# Reading the interface between a nanobody and the toxin RelE

The target is RelE, the toxin of a bacterial toxin–antitoxin module, and the binder is a nanobody. All structures and outcomes here are computed, and real binding may differ.

Target sequence: MLKLIVTKQFESDFKKIPLEIKKITEIFLNSLKENPFDDNLKIKKLKGLNGNYWRLKVNFHYRLIYSITKDSIILHRIRHRKDIYRDF

Starting nanobody, numbered sequentially along the chain: EVQLVESGGGLVQAGGSLRLSCAASGFSIKNYLGTWYRQAPGKEREWVAAILPNGNSAYADSVKGRFTISRDNSKNTVYLQMNSLKPEDTAVYYCNVANTDEDEPPTEYWGQGTQVTVSS

Modelled complex:
């Protein structure tokens, strides 16, 4: 089971999102900790970025950006899809 | 002819149970997040529960322990089992499904709603 590492940016983002999105994000994160490459989650690796970055649709509006190391998932952003890449 | 249709609402006494169904046609819910919302007259829509394509689920605190969201992909349907119903649960219940597939454009569908009325 992978560790979660929470960045300062993710922490700030997480405080701002609706409770619904917090709870849905948490169950996605629990799934990723067990199997970060679960085919049922249909995640996308982001190309052209420095690092092992991935994106996931939380619902219609919200997106999660994270990276994967050997033993950890590093949480970078959780935002509305219109803002997900702003200043990234 | 894409449709998402809720059913199973009705009138029930406090303490009773109902099971809501949310049946999809014209598309597969396999890779969709399923979500139930509810809205009482004069109130904002309230999130109730969500279920991931892999079956993991989350609940609003007000319904946790009493409601169970589930899915049956072979029947292309999302369910909400509602037990120990209270008058405060009275609302129109709406089903929403949204794809989680990052290789597809974002898509969501809403049902028309089904009325649940819990008498004291």
């Amino acid at each position: 089971m992978l560790k979660l590492i929470v960045t300062k940016q993710f922490e700030s983002d997480f405080k701002k999102i609706p409770l619904e999105i917090k709870k849905i994000t948490e169950i996605f994160l629990n799934s990723l900790k067990e199997n970060p490459f679960d085919d049922n989650l249909k995640i996308k690796k982001l190309k052209g970025l420095n690092g092992n970055y991935w994106r996931l649709k939380v619902n219609f509006h919200y997106r999660l950006i994270y990276s994967i190391t050997k033993d950890s998932i590093i949480l970078h952003r959780i935002r509305h899809r219109k803002d997900i890449y702003r200043d990234f | 002819e894409v449709q998402l249709v809720e059913s199973g609402g009705g009138l029930v006494q406090a303490g009773g149970s109902l099971r809501l169904s949310c049946a999809a046609s014209g598309f597969s819910i396999k890779n969709y997040l399923g979500t139930w919302y509810r809205q009482a007259p004069g109130k904002e829509r309230e999130w109730v529960a969500a279920i991931l394509p892999n079956g993991n689920s989350a609940y609003a605190d007000s319904v946790k322990g009493r409601f169970t969201i589930s899915r049956d992909n072979s029947k292309n349907t999302v369910y909400l089992q509602m037990n120990s119903l209270k008058p405060e649960d009275t609302a129109v219940y709406y089903c929403n499904v949204a794809n989680t597939d990052e290789d597809e454009p974002p898509t969501e569908y809403w049902g028309q709603g089904t009325q649940v009325t819990v008498s004291s």

The starting design lays CDR2 and part of its framework against a target helix. Binder A50, L52 and A58 cover target I24, I27, F28 and K23 between them, while N54 and N56 hydrogen-bond to target S31. From the framework, Y37 and W47 meet target E20, and D61 pairs with target K23. In CDR1, L33 rests on target I24 and N59.

CDR3 runs across the target's strands and neighbouring loops. There, binder E102 lies among target K42, I43, K44, R55, L56 and K57, and binder A98, P106 and E108 gather around target F60. Each step is compared with the reference, the best design up to that point.

## 1. T107V and E108F

Against the target, the T107V/E108F variant is predicted to perform far worse than the reference. Both positions are in CDR3, where E108 rests on target F60 and T107 only grazes it. Greasier side chains might seem suited to a phenylalanine, but no reliable complex emerges, so neither replacement can be singled out.

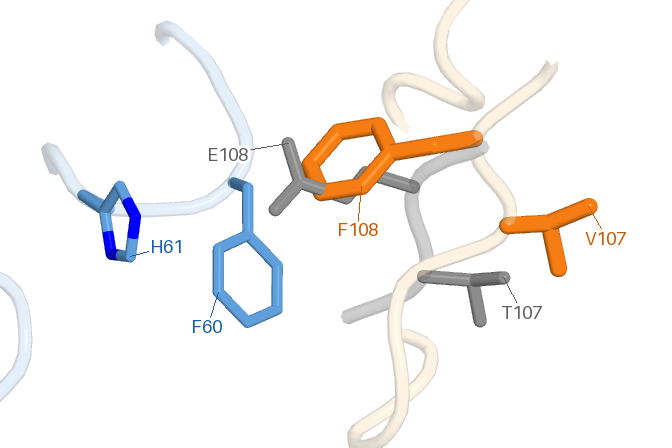
E108F and T107V near target F60 and H61, with old side chains in gray, new ones in orange and target residues in blue. Only one of the repeated predictions is pictured each time, with dashes for its possible hydrogen bonds; the text goes by what most predictions agree on, which may be fewer bonds.

## 2. L52F

Swapped into the reference, L52F severely impairs predicted binding. This CDR2 leucine sits on target I27 and F28, and with phenylalanine the model cannot place the binder with confidence. Since both side chains are hydrophobic, shape is the likely problem: the larger, rigid ring may not fit against the helix.

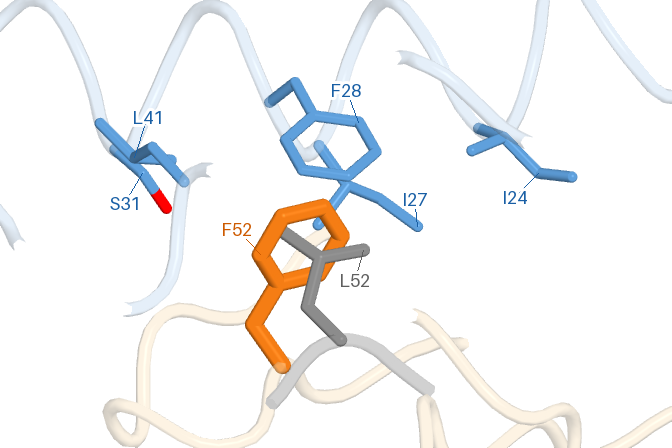
L52F with target I24, I27, F28, S31 and L41.

## 3. P53W and E102D

With P53W and E102D, predicted binding deteriorates relative to the reference. In CDR2, tryptophan turns a glancing contact with target N40 into packing on N40 and L41, plus a hydrogen bond to the N40 backbone.

In CDR3, aspartate keeps the salt bridge to target R55, the backbone pairing with K42 and the packing on K44. It loses target I43, L56 and K57, and binder P106 also slips off K57. The shorter acid may cost more than tryptophan adds, though the two are not separated.

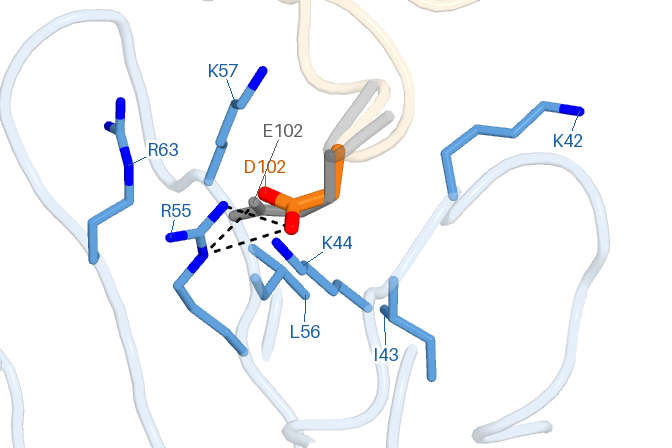
E102D among target K42, K44, R55, L56 and K57.

## 4. L52F and E108I

Computationally, the binder carrying L52F and E108I binds far less favorably than the reference. No dependable pose shows what becomes of the contacts with target I27, F28 and F60. L52F does this on its own, so we learn little about isoleucine beyond its failure to compensate.

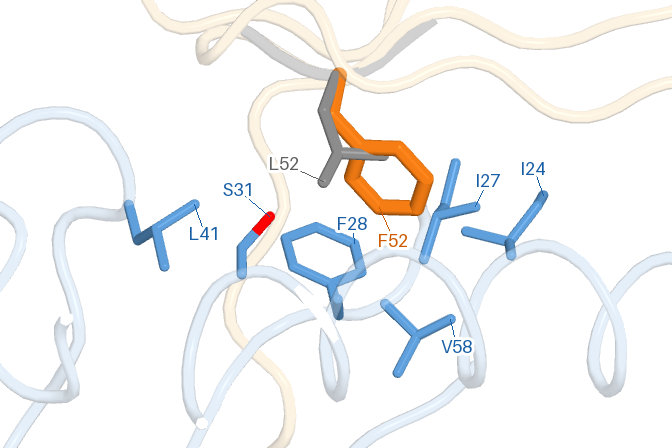
L52F, with the variant laid onto the earlier design's pose, near target I24, I27 and F28.

## 5. Y59N and E102L

For predicted binding, Y59N with E102L is detrimental. Binder position 59, in CDR2, only brushes target K23 before and after. Leucine at 102 keeps glutamate's packing from target I43 to K57, but loses the R55 salt bridge and the hydrogen bonds to the K42 and K57 backbones.

Binder D103 gains a salt bridge to target K44, while binder A58 and P106 lose their packing on K23 and K57 respectively. Taken with step 3, this suggests that position 102 needs both length and charge, although each test includes a second replacement.

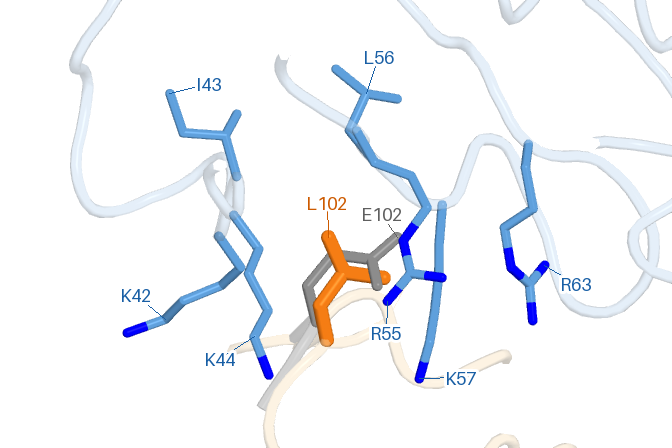
E102L among target K42, I43, R55, L56 and K57.

## 6. P106D

The P106D variant is predicted to perform better against the target than the reference. The CDR3 proline lies against target K57, F60 and R81, with nothing to offer their positive charges. Aspartate still packs on F60 and R81, and adds salt bridges to K57, R63 and R81. A compact acid in a basic cluster is a natural explanation for the gain. P106D joins the reference.

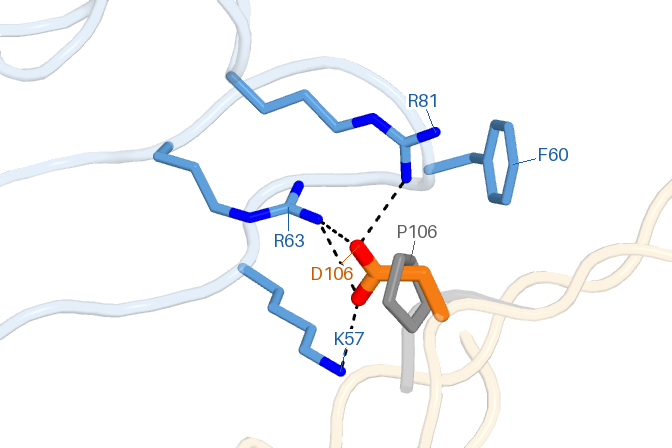
P106D with target K57, F60, R63 and R81.

## 7. L33H and E108L

Introducing L33H and E108L sharply impairs modelled binding. Histidine in CDR1 retains the packing on target I24 and N59 and adds a hydrogen bond to the backbone of target V58. Leucine at 108 still rests on target F60. Elsewhere, binder N54 loses its hydrogen bond to target S31, and N56 settles onto target I27.

These modest shifts do not explain so large a drop. Burying a polar ring against I24 could be costly, as could losing the acid at 108.

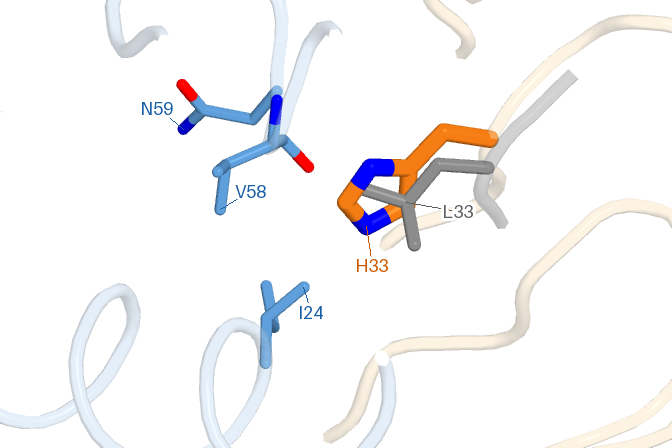
L33H beside target I24, V58 and N59.

## 8. A58F and P105Q

With A58F and P105Q, predicted binding deteriorates greatly, and the pose becomes uncertain. Binder A58 in CDR2 fits against target K23 and I27, whereas P105 in CDR3 hardly reaches target K57. Phenylalanine may crowd the helix, or losing proline may loosen the loop.

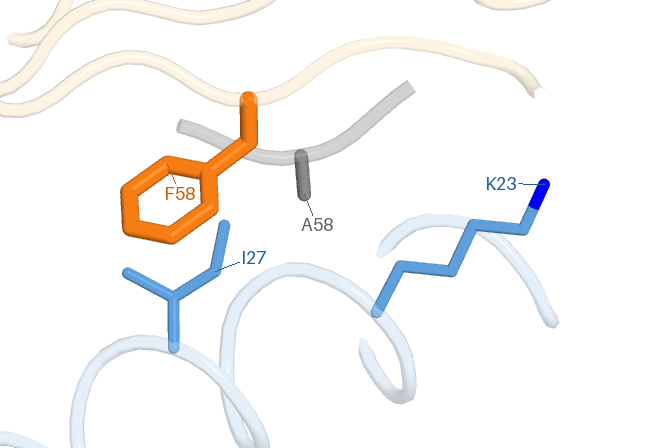
A58F facing target K23 and I27.

## 9. S57A and T100G

Computationally, the binder with S57A and T100G compares favorably with the reference. Binder position 57 in CDR2 skims target I27 as either residue. Position 100 in CDR3 stays at the fringe of target L41, K42 and K57, and loses a faint contact with F28.

The contacts do not account for the gain. Glycine might let CDR3 settle more comfortably, but neither replacement is tested alone. Both are carried forward.

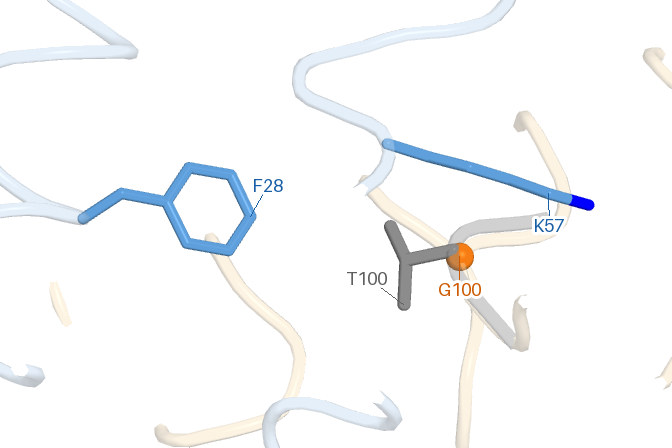
T100G near target F28 and K57.

## 10. D106Y

For predicted binding, D106Y is highly detrimental. Aspartate bridges target K57, R63 and R81, and with tyrosine no trustworthy pose is found. Lost charge is probably only part of it: the original proline is also uncharged, so the ring's bulk may matter too.

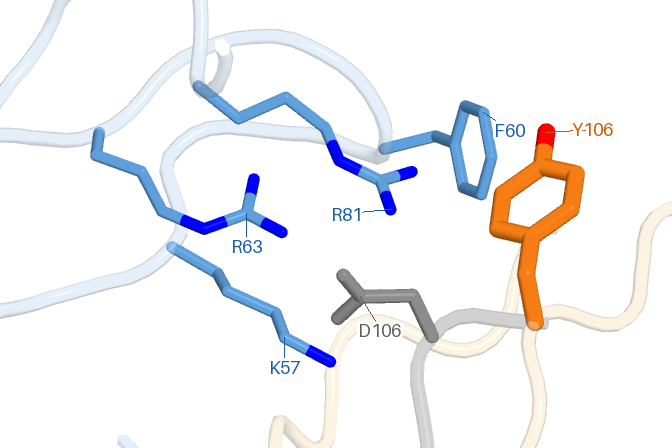
D106Y with target K57, F60, R63 and R81.

## 11. E108Q

The E108Q variant is predicted to perform on par with the reference, which stays unchanged. Glutamine lies on target F60 just as glutamate does, so the negative charge appears dispensable. That makes lost charge a weak explanation for step 7. Shape or polarity may matter here, but every hydrophobic replacement at 108 has come with another change.

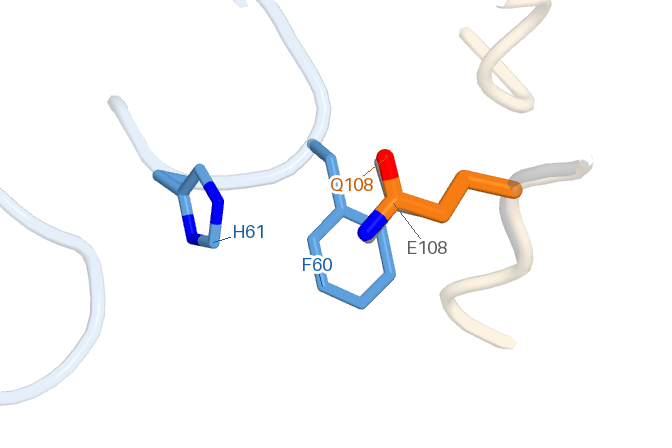
E108Q beside target F60 and H61.

## 12. T35R and A58L

Placed in the reference, T35R and A58L drastically impair predicted binding, leaving no credible pose. Binder T35 in CDR1 lies just within reach of target E20. Arginine could in principle pair with that acid, but it needs room near binder Y37 and W47, which already cover it. Leucine also adds bulk where A58 meets target K23 and I27. Either could obstruct the fit.

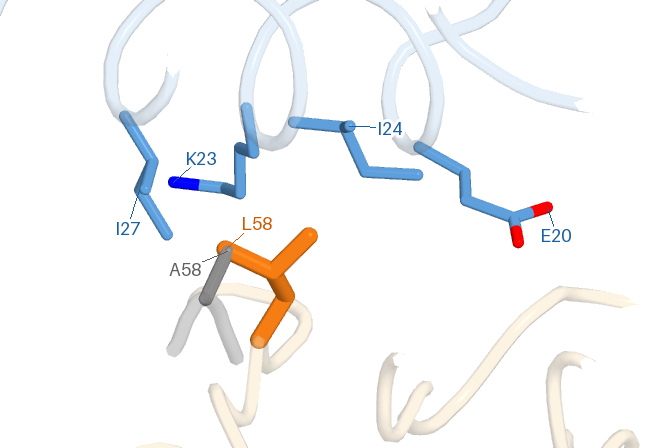
A58L near target E20, K23, I24 and I27.

## 13. L52V and E102D

Relative to the reference, modelled binding deteriorates with L52V and E102D. Valine still covers target I27 and F28, and the backbone of binder Y59 gains a hydrogen bond to target K23.

Aspartate again holds the R55 salt bridge and the K42 backbone pairing. It packs on target K44 and K57, but misses I43, L56 and the hydrogen bond to the K57 backbone. A second decline with E102D points toward insufficient reach, though the smaller valine may contribute.

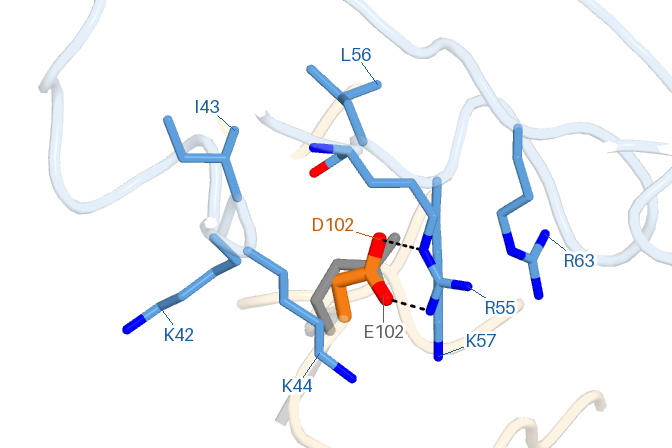
E102D with target K42, I43, R55, L56 and K57.

## 14. N31Y and D106E

In the model, the binder carrying N31Y and D106E binds comparably to the reference. Tyrosine in CDR1 extends the packing from target K42 to N40. Glutamate keeps the salt bridges to target K57 and R63, and still packs on F60 and R81, but no longer forms a salt bridge with R81.

Binder N54 also picks up target D38 and L41, and binder D101 pairs with target K42. Gains and losses may cancel, or each may be minor. Neither replacement is kept.

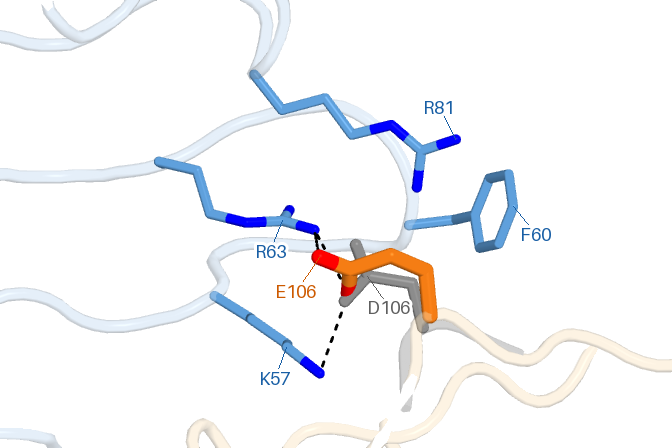
D106E among target K57, F60, R63 and R81.

## 15. N56R

For predicted binding, N56R is beneficial. In the reference, this CDR2 asparagine touches target I27 and hydrogen-bonds to S31. Arginine gives up that bond, but lies along target I27, N30 and S31 and ends in a salt bridge with E34. Its neighbour N54 gains a hydrogen bond to target D38 and packing on L41.

Those N54 contacts also appear in step 14 without a net gain, so arginine's own length and charge are the likelier cause. N56R enters the reference.

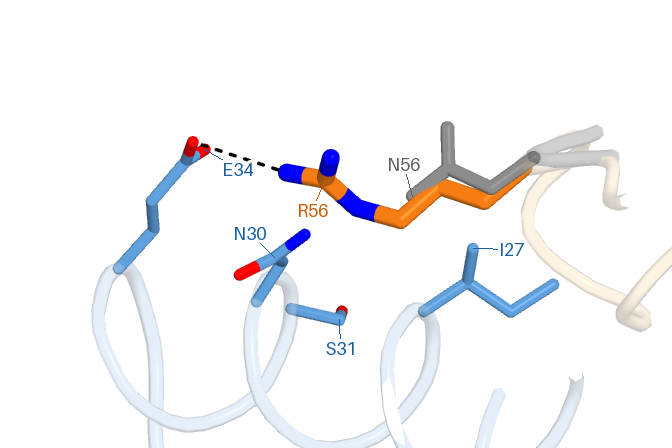
N56R with target I27, N30, S31 and E34.

## 16. N31R and E104Y

Against the target, the N31R/E104Y variant is expected to perform about as well as the reference. Arginine keeps the packing on target K42 and reaches target D39 with a salt bridge and a hydrogen bond to its backbone. It also brings positive charge close to K42, which may offset the benefit.

Binder position 104 in CDR3 bonds to target K57 through its own backbone, so tyrosine preserves that link. Binder P53 gains packing on target N40 and L41, and E102 on target K42. The extra contacts bring no net advantage, and the reference stands.

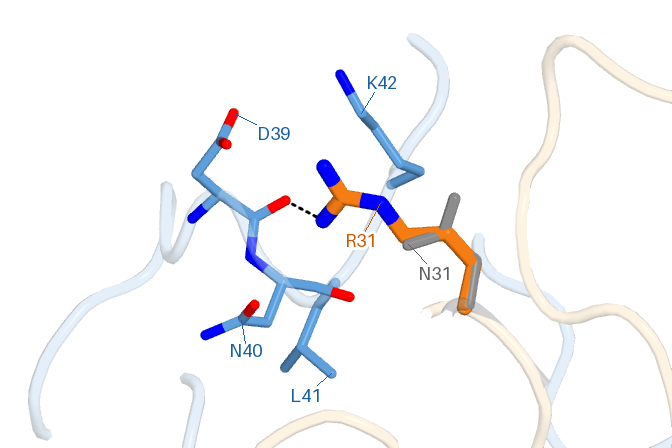
N31R near target D39, N40, L41 and K42.

## 17. T35R and Y59N

Swapped into the reference, T35R and Y59N badly impair predicted binding. The original residues only graze target E20 and K23, yet the variant has no well-defined pose. Y59N retains a pose in step 5, whereas both T35R variants lose theirs. Suspicion therefore falls on the arginine, which may crowd the interface or disturb the nanobody itself.

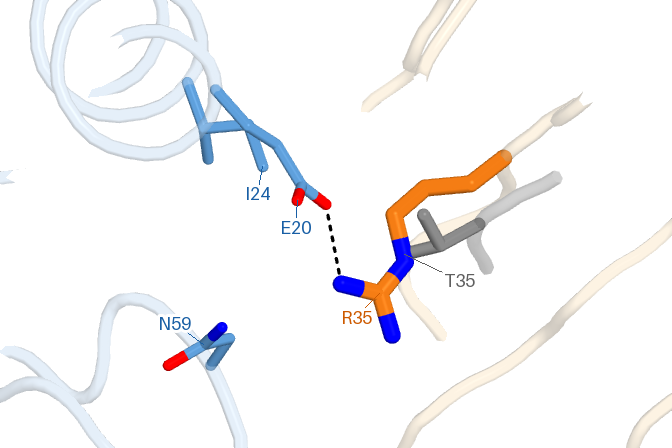
T35R near target E20, I24 and N59.

## 18. D106Y

With D106Y, now alongside R56, predicted binding again deteriorates greatly. This time there is a pose to inspect. Tyrosine touches target F60, but the salt bridges to K57, R63 and R81 are gone.

The disturbance spreads: binder E102 loses its backbone pairing with target K42, and binder N54 lets go of D38 and L41. A new hydrogen bond from binder R56 to target S31 does not compensate. The ring seems both to leave the basic cluster unpaired and to shift the binder.

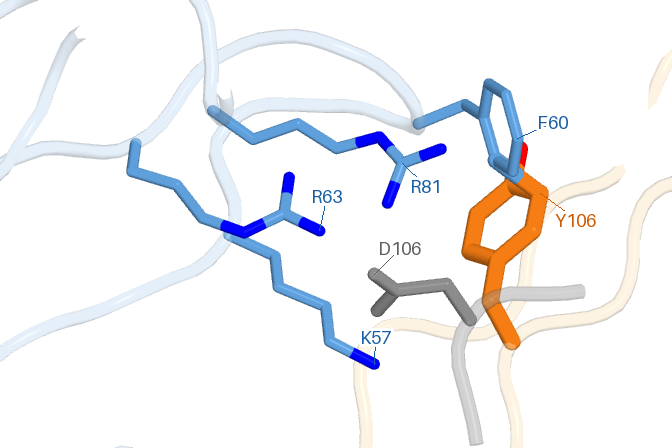
D106Y facing target K57, F60, R63 and R81.

## What this target wants from a binder

The best design is the one from step 15, carrying N56R, S57A, T100G and P106D. It is predicted to bind far better than the starting design, with a confidently modelled interface.

Final sequence: EVQLVESGGGLVQAGGSLRLSCAASGFSIKNYLGTWYRQAPGKEREWVAAILPNGRAAYADSVKGRFTISRDNSKNTVYLQMNSLKPEDTAVYYCNVANGDEDEPDTEYWGQGTQVTVSS

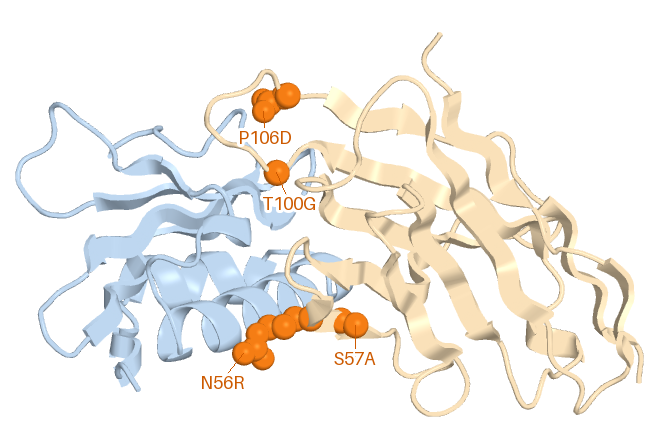
The whole final complex, with the target in pale blue, the binder in pale orange and side chains that differ from the start as orange spheres.

The predictions favor acids where CDR3 meets the target's basic face. Binder position 106 does best with aspartate against target K57, R63 and R81, and glutamate appears tolerable. Position 102 seems to need glutamate, which pairs with target R55 while reaching I43, L56 and the K57 backbone. Position 108 accepts glutamate or glutamine against target F60.

Along the helix, the predictions favor a close fit of modest side chains: binder L52 on target I27 and F28, A58 on K23 and I27, and L33 on I24. Arginine at binder position 56 extends this surface to target E34. Alanine at 57 and glycine at 100 help as a pair, for reasons the contacts leave open. The framework contacts with target E20 and K23 persist but are untested, and binder positions 31 and 104 look permissive.

The clearest things to avoid are phenylalanine at 52 and tyrosine at 106. Arginine at 35, larger residues at 58, histidine at 33, hydrophobic residues at 108 and shorter or uncharged ones at 102 are also suspect, though each is seen only in combination. The individually supported gains in predicted binding both come from placing a charge of suitable reach opposite a complementary one on the target.